Biochemist: The target is an HPt domain-containing protein from Parapedobacter.

Target sequence: MSNINFEQANMDYLVDLSGGNTQLIKEILQLFVKQTPPDMELLATYIQQEDWENVYRQAHHIKPTLAYVGANGMREELQVIESIAKNRQGLDSITEKFNALLPRLETLYGELNAYLRTID

Starting minibinder: ESERLRKVKKLDDEELGEAFKEIIDAVIENPAENVHLALDVVKEAFRRSGFAGQFFARRLLQVVDELLEKGDIEELREVRAELKRLLQ

This is the structural model for those sequences.
């Protein structure tokens, strides 16, 4: 049994929206941890290619996913990346901002996987 | 499209989740009147992201299945069929 100190996630919203259904929560978190890594890797690829239109589209695509696991700080940073790419203003900061998300994303995955183990 | 749906489409992601919770409550209270609006909100969630759509669809399907155990309502059967299609 484990205690989880959430730095990045907030499970209150997901639990509330699911009606407290443990199986639904499990399914949604499993979907998140399976699908978010390739989505973030694609965003990284678009940033490396300086494909700003697709940086905008991909950041916009990922943003609501972070909201539903309560990772609102990360969602706000993704909003900043989205806006920079859309407006083409501040482009030289995108790589630094994206790289700052990566350790937070690893923390987020760890928190969600630990939570999944408590509701097994 | 209804005025309620137009207002929903303007909501940010957090507000959409709160609106969906309220609509789920309305479906539980009066399913025939509200379940198609709930389905429209699920479709809007899918337009925004596959993750949000999957989440909202599964939640609504759970509610619809529970309500159908209590009473057979055509609107619930119609929405259940569409939700299963969306989740394939």
């Amino acid at each position: 049994m484990s205690n989880i100190n959430f730095e990045q996630a907030n499970m209150d919203y997901l639990v509330d929206l699911s009606g407290g259904n443990t199986q639904l929560i499990k399914e949604i978190l499993q979907l998140f941890v399976k699908q978010t890594p390739p989505d973030m890797e694609l965003l990284a690829t678009y940033i490396q290619q300086e494909d700003w239109e697709n940086v905008y589209r991909q950041a916009h695509h990922i943003k609501p996913t972070l909201a539903y696991v309560g990772a609102n700080g990360m969602r706000e940073e993704l909003q900043v990346i989205e806006s920079i790419a859309k407006n083409r203003q501040g482009l030289d900061s995108i790589t630094e901002k994206f790289n700052a998300l990566l350790p937070r994303l690893e923390t987020l995955y760890g928190e969600l996987n630990a939570y999944l183990r408590t509701i097994d | 499209e209804s005025e309620r749906l137009r207002k929903v489409k303007k909501l940010d992601d957090e507000e959409l989740g709160e609106a969906f919770k309220e609509i789920i409550d309305a479906v539980i209270e009066n399913p025939a009147e509200n379940v198609h609006l709930a389905l429209d909100v699920v479709k809007e969630a899918f337009r925004r992201s596959g993750f949000a759509g999957q989440f909202f669809a599964r939640r609504l399907l759970q509610v619809v299945d529970e309500l159908l155990e209590k009473g057979d309502i055509e609107e619930l059967r119609e929405v259940r069929a569409e939700l299963k299609r969306l989740l394939q």

Structural biologist: All the structures and binding effects we discuss are computed predictions, not measurements.

Biochemist: What does E18I+F51Y do to the binder?

Structural biologist: It is predicted to bind far worse than the start, which remains the incumbent. Ile18 removes a like charge near target Asp16, but Tyr51 loses Phe51's packing against target Ile28 and Tyr68, and binder Lys21 loses its salt bridge to Asp16. A hydroxyl may suit that greasy patch poorly, though neither edit is isolated.

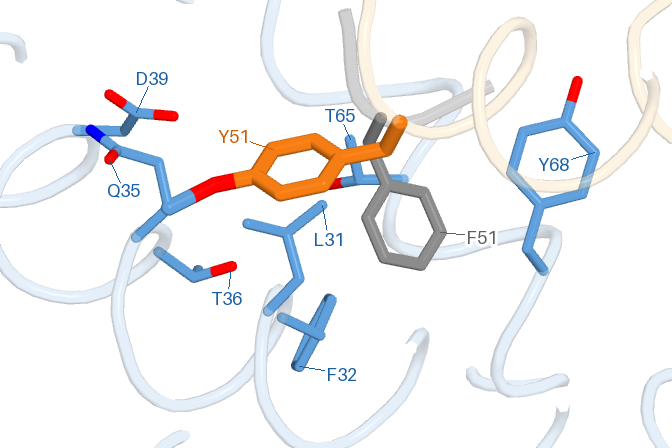
F51Y near target Leu31, Phe32, Thr65 and Tyr68, with the old side chain gray, the new one orange and target residues blue. Only one of the repeated predictions is pictured each time, with dashes for its possible hydrogen bonds; the text counts only contacts that most of the models share.

Biochemist: How about K21L+R58K?

Structural biologist: This mutant is predicted to bind better and becomes the incumbent. Leu21 still lies against target Asp16 and Leu17, without the salt bridge to Asp16. Lys58, like the arginine, touches target Leu24 and pairs with Glu27. Leucine may be a better hydrophobic partner for Leu17, but either edit could be responsible.

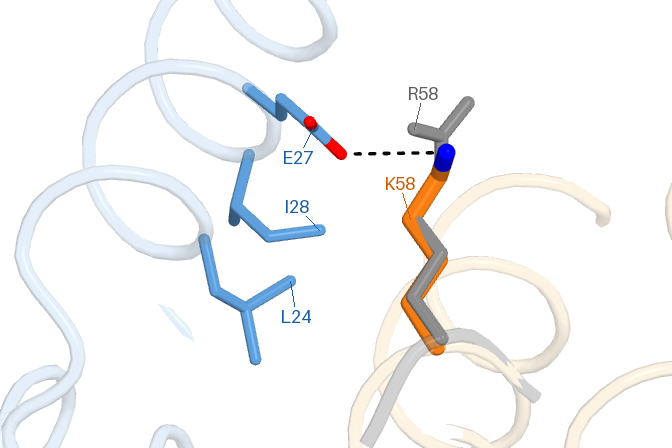
R58K beside target Leu24, Glu27 and Ile28.

Biochemist: On that background, what comes of F55E+Q62F?

Structural biologist: The pair is predicted to destabilize the complex severely and is dropped. In the incumbent, Phe55 nestles among target Leu14, Leu17, Ser18, Ile28 and Tyr68, while Gln62 meets target Asn21. The mutant cannot be placed reliably, but burying a carboxylate in that largely nonpolar pocket is a plausible cost.

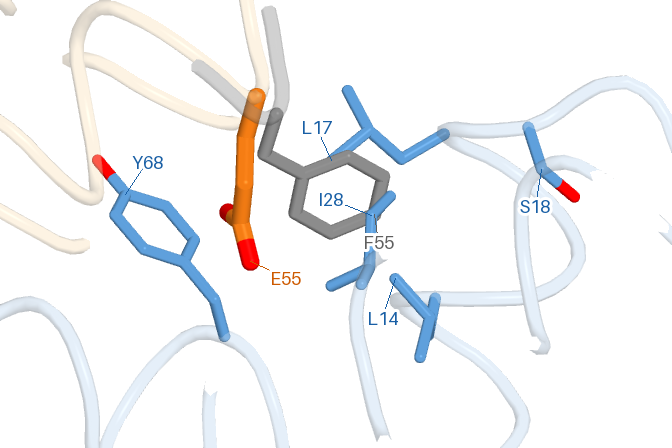
F55E with target Leu14, Leu17, Ile28 and Tyr68.

Biochemist: And D13S, in the binder's second helix?

Structural biologist: It is predicted to bind worse, so Asp13 stays. Serine still touches target Pro64, but its backbone no longer hydrogen-bonds to target Tyr68. Contacts gained by binder Phe51 and Arg59 apparently fail to compensate. With target Lys63 and Arg75 nearby, losing the negative charge may matter.

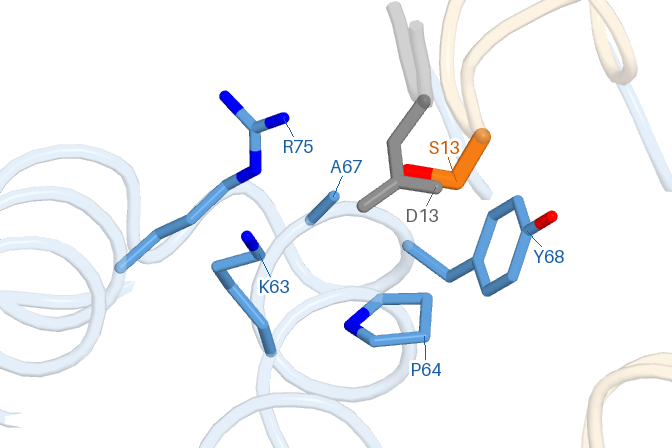
D13S near target Lys63, Pro64, Tyr68 and Arg75.

Biochemist: What happens with A52Q+K58R?

Structural biologist: These edits are predicted to destabilize the complex, and the incumbent stands. Gln52 keeps alanine's contact with target Tyr68, adds a hydrogen bond to it and reaches Pro64, while Arg58 keeps lysine's partners. Binder Asp13, however, loses its backbone bond to Tyr68. The contacts don't clearly explain the decline.

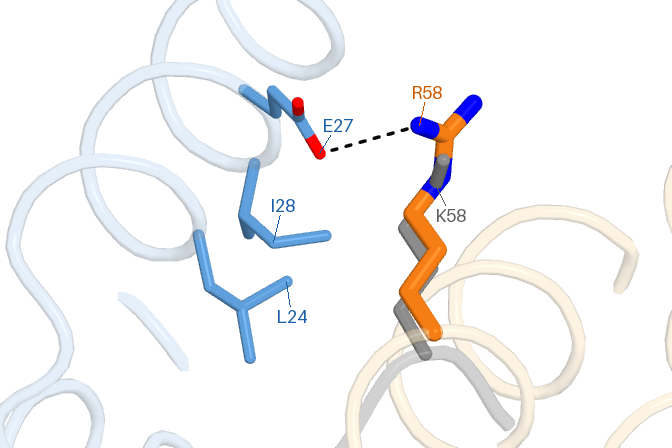
K58R alongside target Leu24, Glu27 and Ile28.

Biochemist: Where does D13E+R59G land?

Structural biologist: It is predicted to bind far worse and is set aside. The incumbent's Arg59 rests against target Ser18, Gly19 and Leu24, and its Asp13 meets target Pro64 and Tyr68. No dependable arrangement emerges for the mutant. Glycine removes a long side chain and may loosen the fourth helix, though this pair alone cannot assign blame.

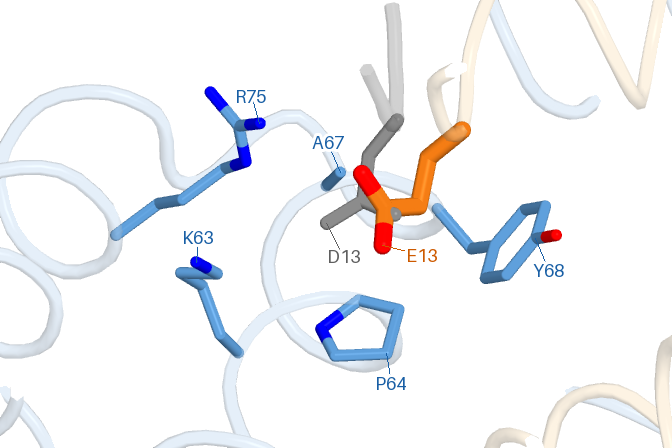
D13E with target Lys63, Pro64, Ala67 and Tyr68.

Biochemist: What about F55Y alone?

Structural biologist: That edit is predicted to destabilize the complex greatly, so Phe55 stays. The tyrosine mutant has no trustworthy docked structure. Since only a hydroxyl is added, I infer that the target pocket around Leu14, Leu17 and Ile28 lacks either room or a hydrogen-bond partner for it.

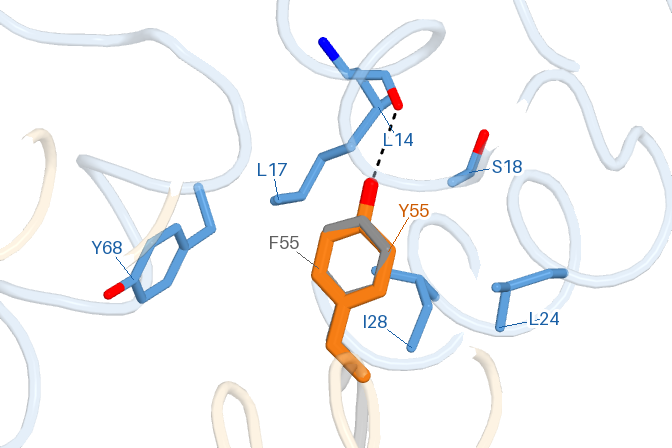
F55Y amid target Leu14, Leu17, Ile28 and Tyr68.

Biochemist: And next door, F56Y?

Structural biologist: This mutant is also predicted to bind far worse and is discarded. Tyr56 keeps phenylalanine's contact with target Tyr68, hydrogen-bonds to it and reaches Leu17. Meanwhile, binder Asp13 loses its backbone bond to Tyr68, and binder Gln54 leaves target Leu31. Accommodating the hydroxyl may shift the wider interface unfavorably.

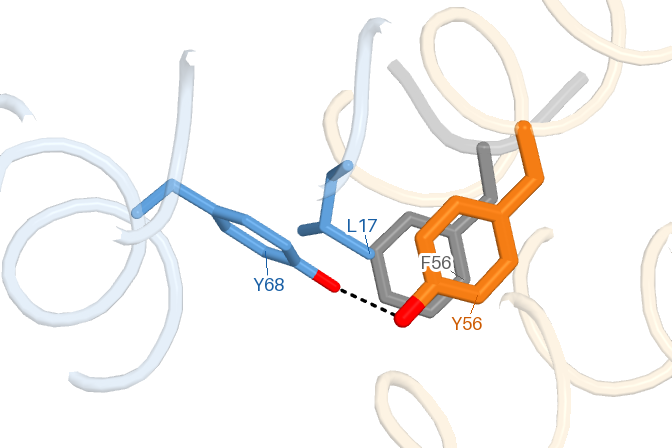
F56Y beside target Leu17 and Tyr68.

Biochemist: How does G17P+K58R compare?

Structural biologist: Predicted binding is about the same, so the incumbent holds. Binder Pro17 settles against target Tyr13 and Leu17, which glycine only grazes, and Arg58 keeps the same partners. Binder Glu14 gains a salt bridge to target Arg75, but binder Asp13 loses its hold on Pro64 and Tyr68. Gains and losses may cancel.

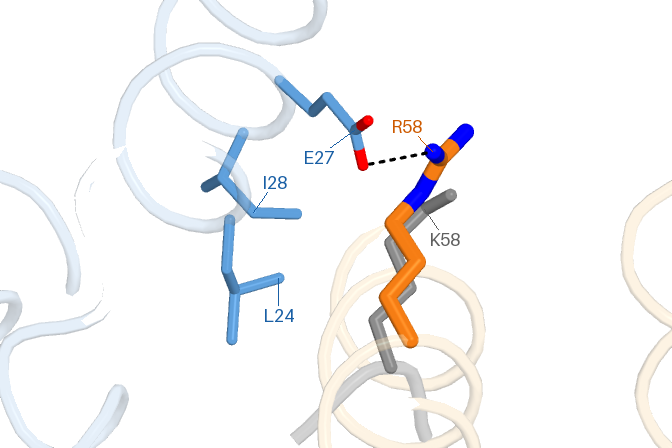
K58R near target Leu24, Glu27 and Ile28.

Biochemist: What does D13E do by itself?

Structural biologist: It leaves predicted stability essentially unchanged and is not adopted. Glutamate preserves aspartate's contacts, reaches target Ala67 and forms a salt bridge with Lys63. Exposed ion pairs often yield little, because water competes for them. This result also points to R59G as the main liability in the earlier pair.

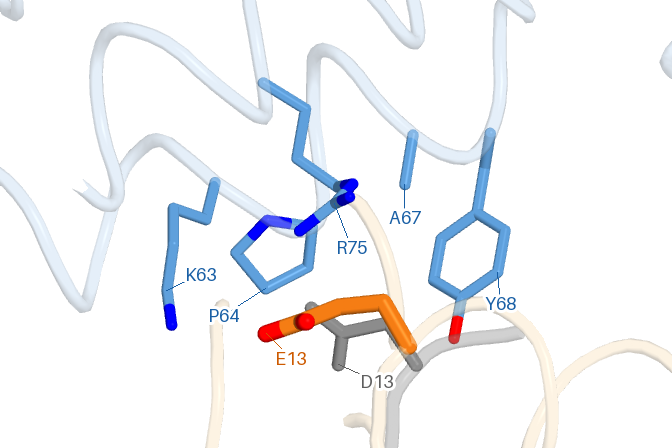
D13E beside target Lys63, Pro64, Ala67 and Tyr68.

Biochemist: What is the outcome for R59S?

Structural biologist: The mutant is predicted to bind far worse, so Arg59 remains. Its placement is too uncertain to describe new contacts. Serine, like glycine, is probably too short to cover target Ser18, Gly19 and Leu24. Arginine has no salt bridge here, which suggests that its reach is what matters.

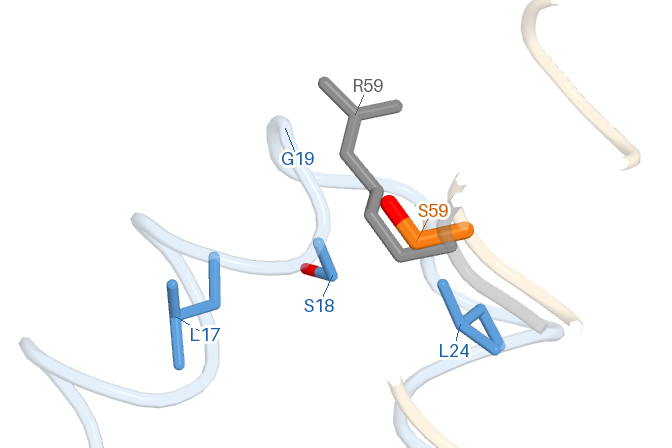
R59S with target Leu17, Ser18, Gly19 and Leu24.

Biochemist: And S49N, in the loop before the binder's fourth helix?

Structural biologist: It is predicted to stabilize the complex, giving a new incumbent. Ser49 only brushes target His61, Pro64 and Thr65. Asparagine sits against His61 and Pro64 and hydrogen-bonds to both the His61 backbone and Thr65, while binder Phe51 gains contact with target Val69. The longer amide seems to reach polar partners that serine cannot.

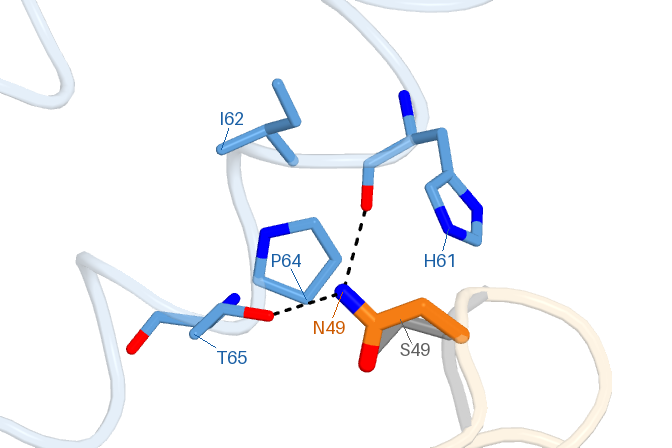
S49N near target His61, Ile62, Pro64 and Thr65.

Biochemist: From there, how does D13P+F55L fare?

Structural biologist: It is predicted to bind worse, and neither edit is kept. Pro13 retains aspartate's contacts with target Pro64 and Tyr68. Leu55 keeps most of phenylalanine's neighbors but misses target Ser18, and binder Phe51 and Arg59 lose target Val69 and Leu24, respectively. Leucine may underfill the pocket, but proline could also account for the decline.

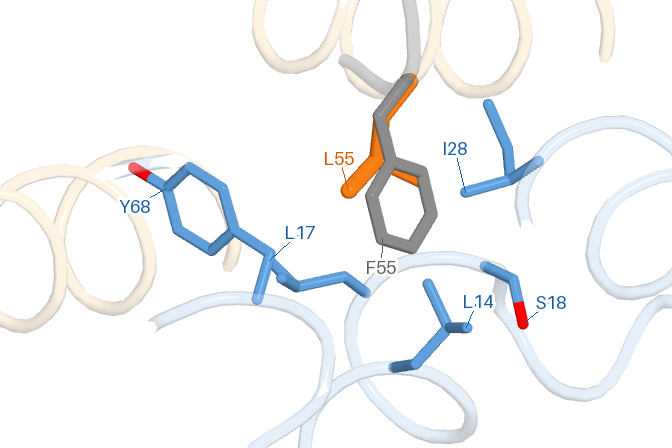
F55L among target Leu14, Leu17, Ser18, Ile28 and Tyr68.

Biochemist: What about D13P+I73L?

Structural biologist: This pair is predicted to destabilize the complex, so the incumbent stays. Binder position 73, in a loop, makes no lasting target contact with either side chain. Pro13 again keeps aspartate's contacts, binder Glu14 gains a backbone bond to target Tyr13, and Phe51 again loses Val69. Suspicion falls on the shared proline, which removes a negative charge, though it never appears alone.

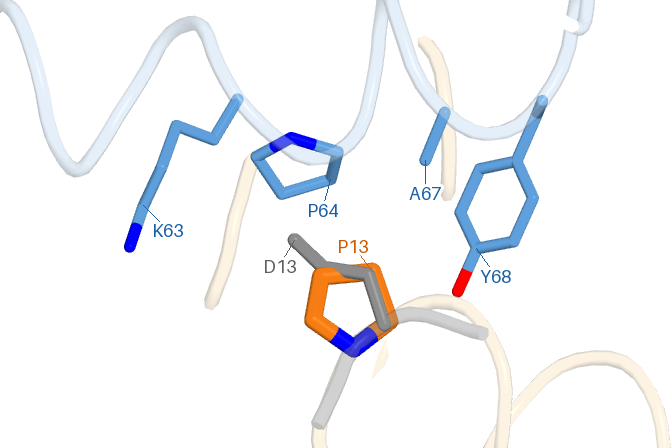
D13P alongside target Lys63, Pro64, Ala67 and Tyr68.

Biochemist: How does E15D+L37D turn out?

Structural biologist: The mutant is predicted to bind about as well as the incumbent and is not carried forward. These positions, in the binder's second and third helices, have no persistent contact with the target before or after, which fits the result.

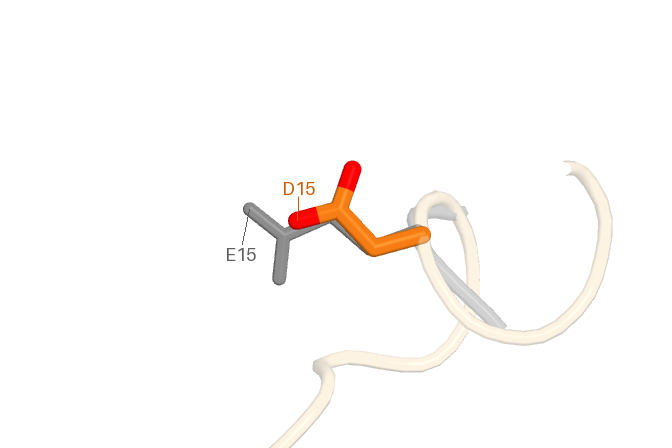
E15D, with no target residue close enough to draw.

Biochemist: And A19G?

Structural biologist: No appreciable change in binding is predicted, so the binder keeps Ala19. Neither alanine nor glycine steadily engages the target from this spot in the second helix.

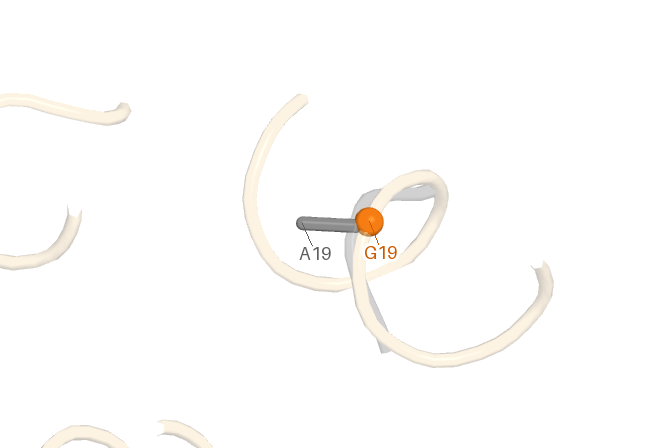
A19G, with no target residue near enough to show.

Biochemist: Which design is best overall?

Structural biologist: The one carrying K21L+S49N+R58K. It is predicted to bind far better than the start, with a confidently modelled interface.

Final sequence: ESERLRKVKKLDDEELGEAFLEIIDAVIENPAENVHLALDVVKEAFRRNGFAGQFFAKRLLQVVDELLEKGDIEELREVRAELKRLLQ

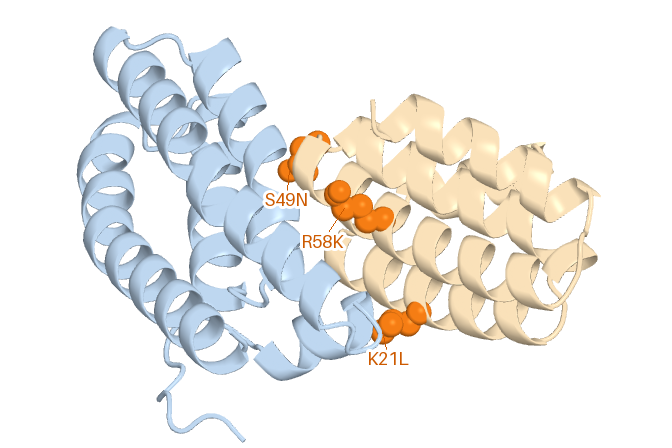
The whole final complex, with the target pale blue, the binder pale orange and side chains that differ from the start as orange spheres.

Biochemist: So what does this target want from a binder?

Structural biologist: The predictions favor a nonpolar center on the binder's fourth helix. Phe51 covers target Ile28, Leu31, Phe32, Thr65 and Val69; Phe55 fills the pocket by target Leu14 and Leu17; and Ala52 and Phe56 meet target Tyr68. Farther along, they favor a positive residue at 58 facing target Glu27, and a long arginine at 59 across target Ser18 and Leu24.

Outside that helix, the preferred binder has asparagine at 49 to hydrogen-bond with target His61 and Thr65, an acidic residue at 13 beside target Pro64, and leucine at 21 against target Leu17, although that leucine's benefit is seen only together with Lys58.

The predictions argue against tyrosine at 55 or 56, a short side chain at 59 and serine at 13. Paired edits also cast doubt on tyrosine at 51, glutamine at 52, glutamate at 55 and proline at 13. New hydrogen bonds look most useful where they leave the existing hydrophobic packing intact.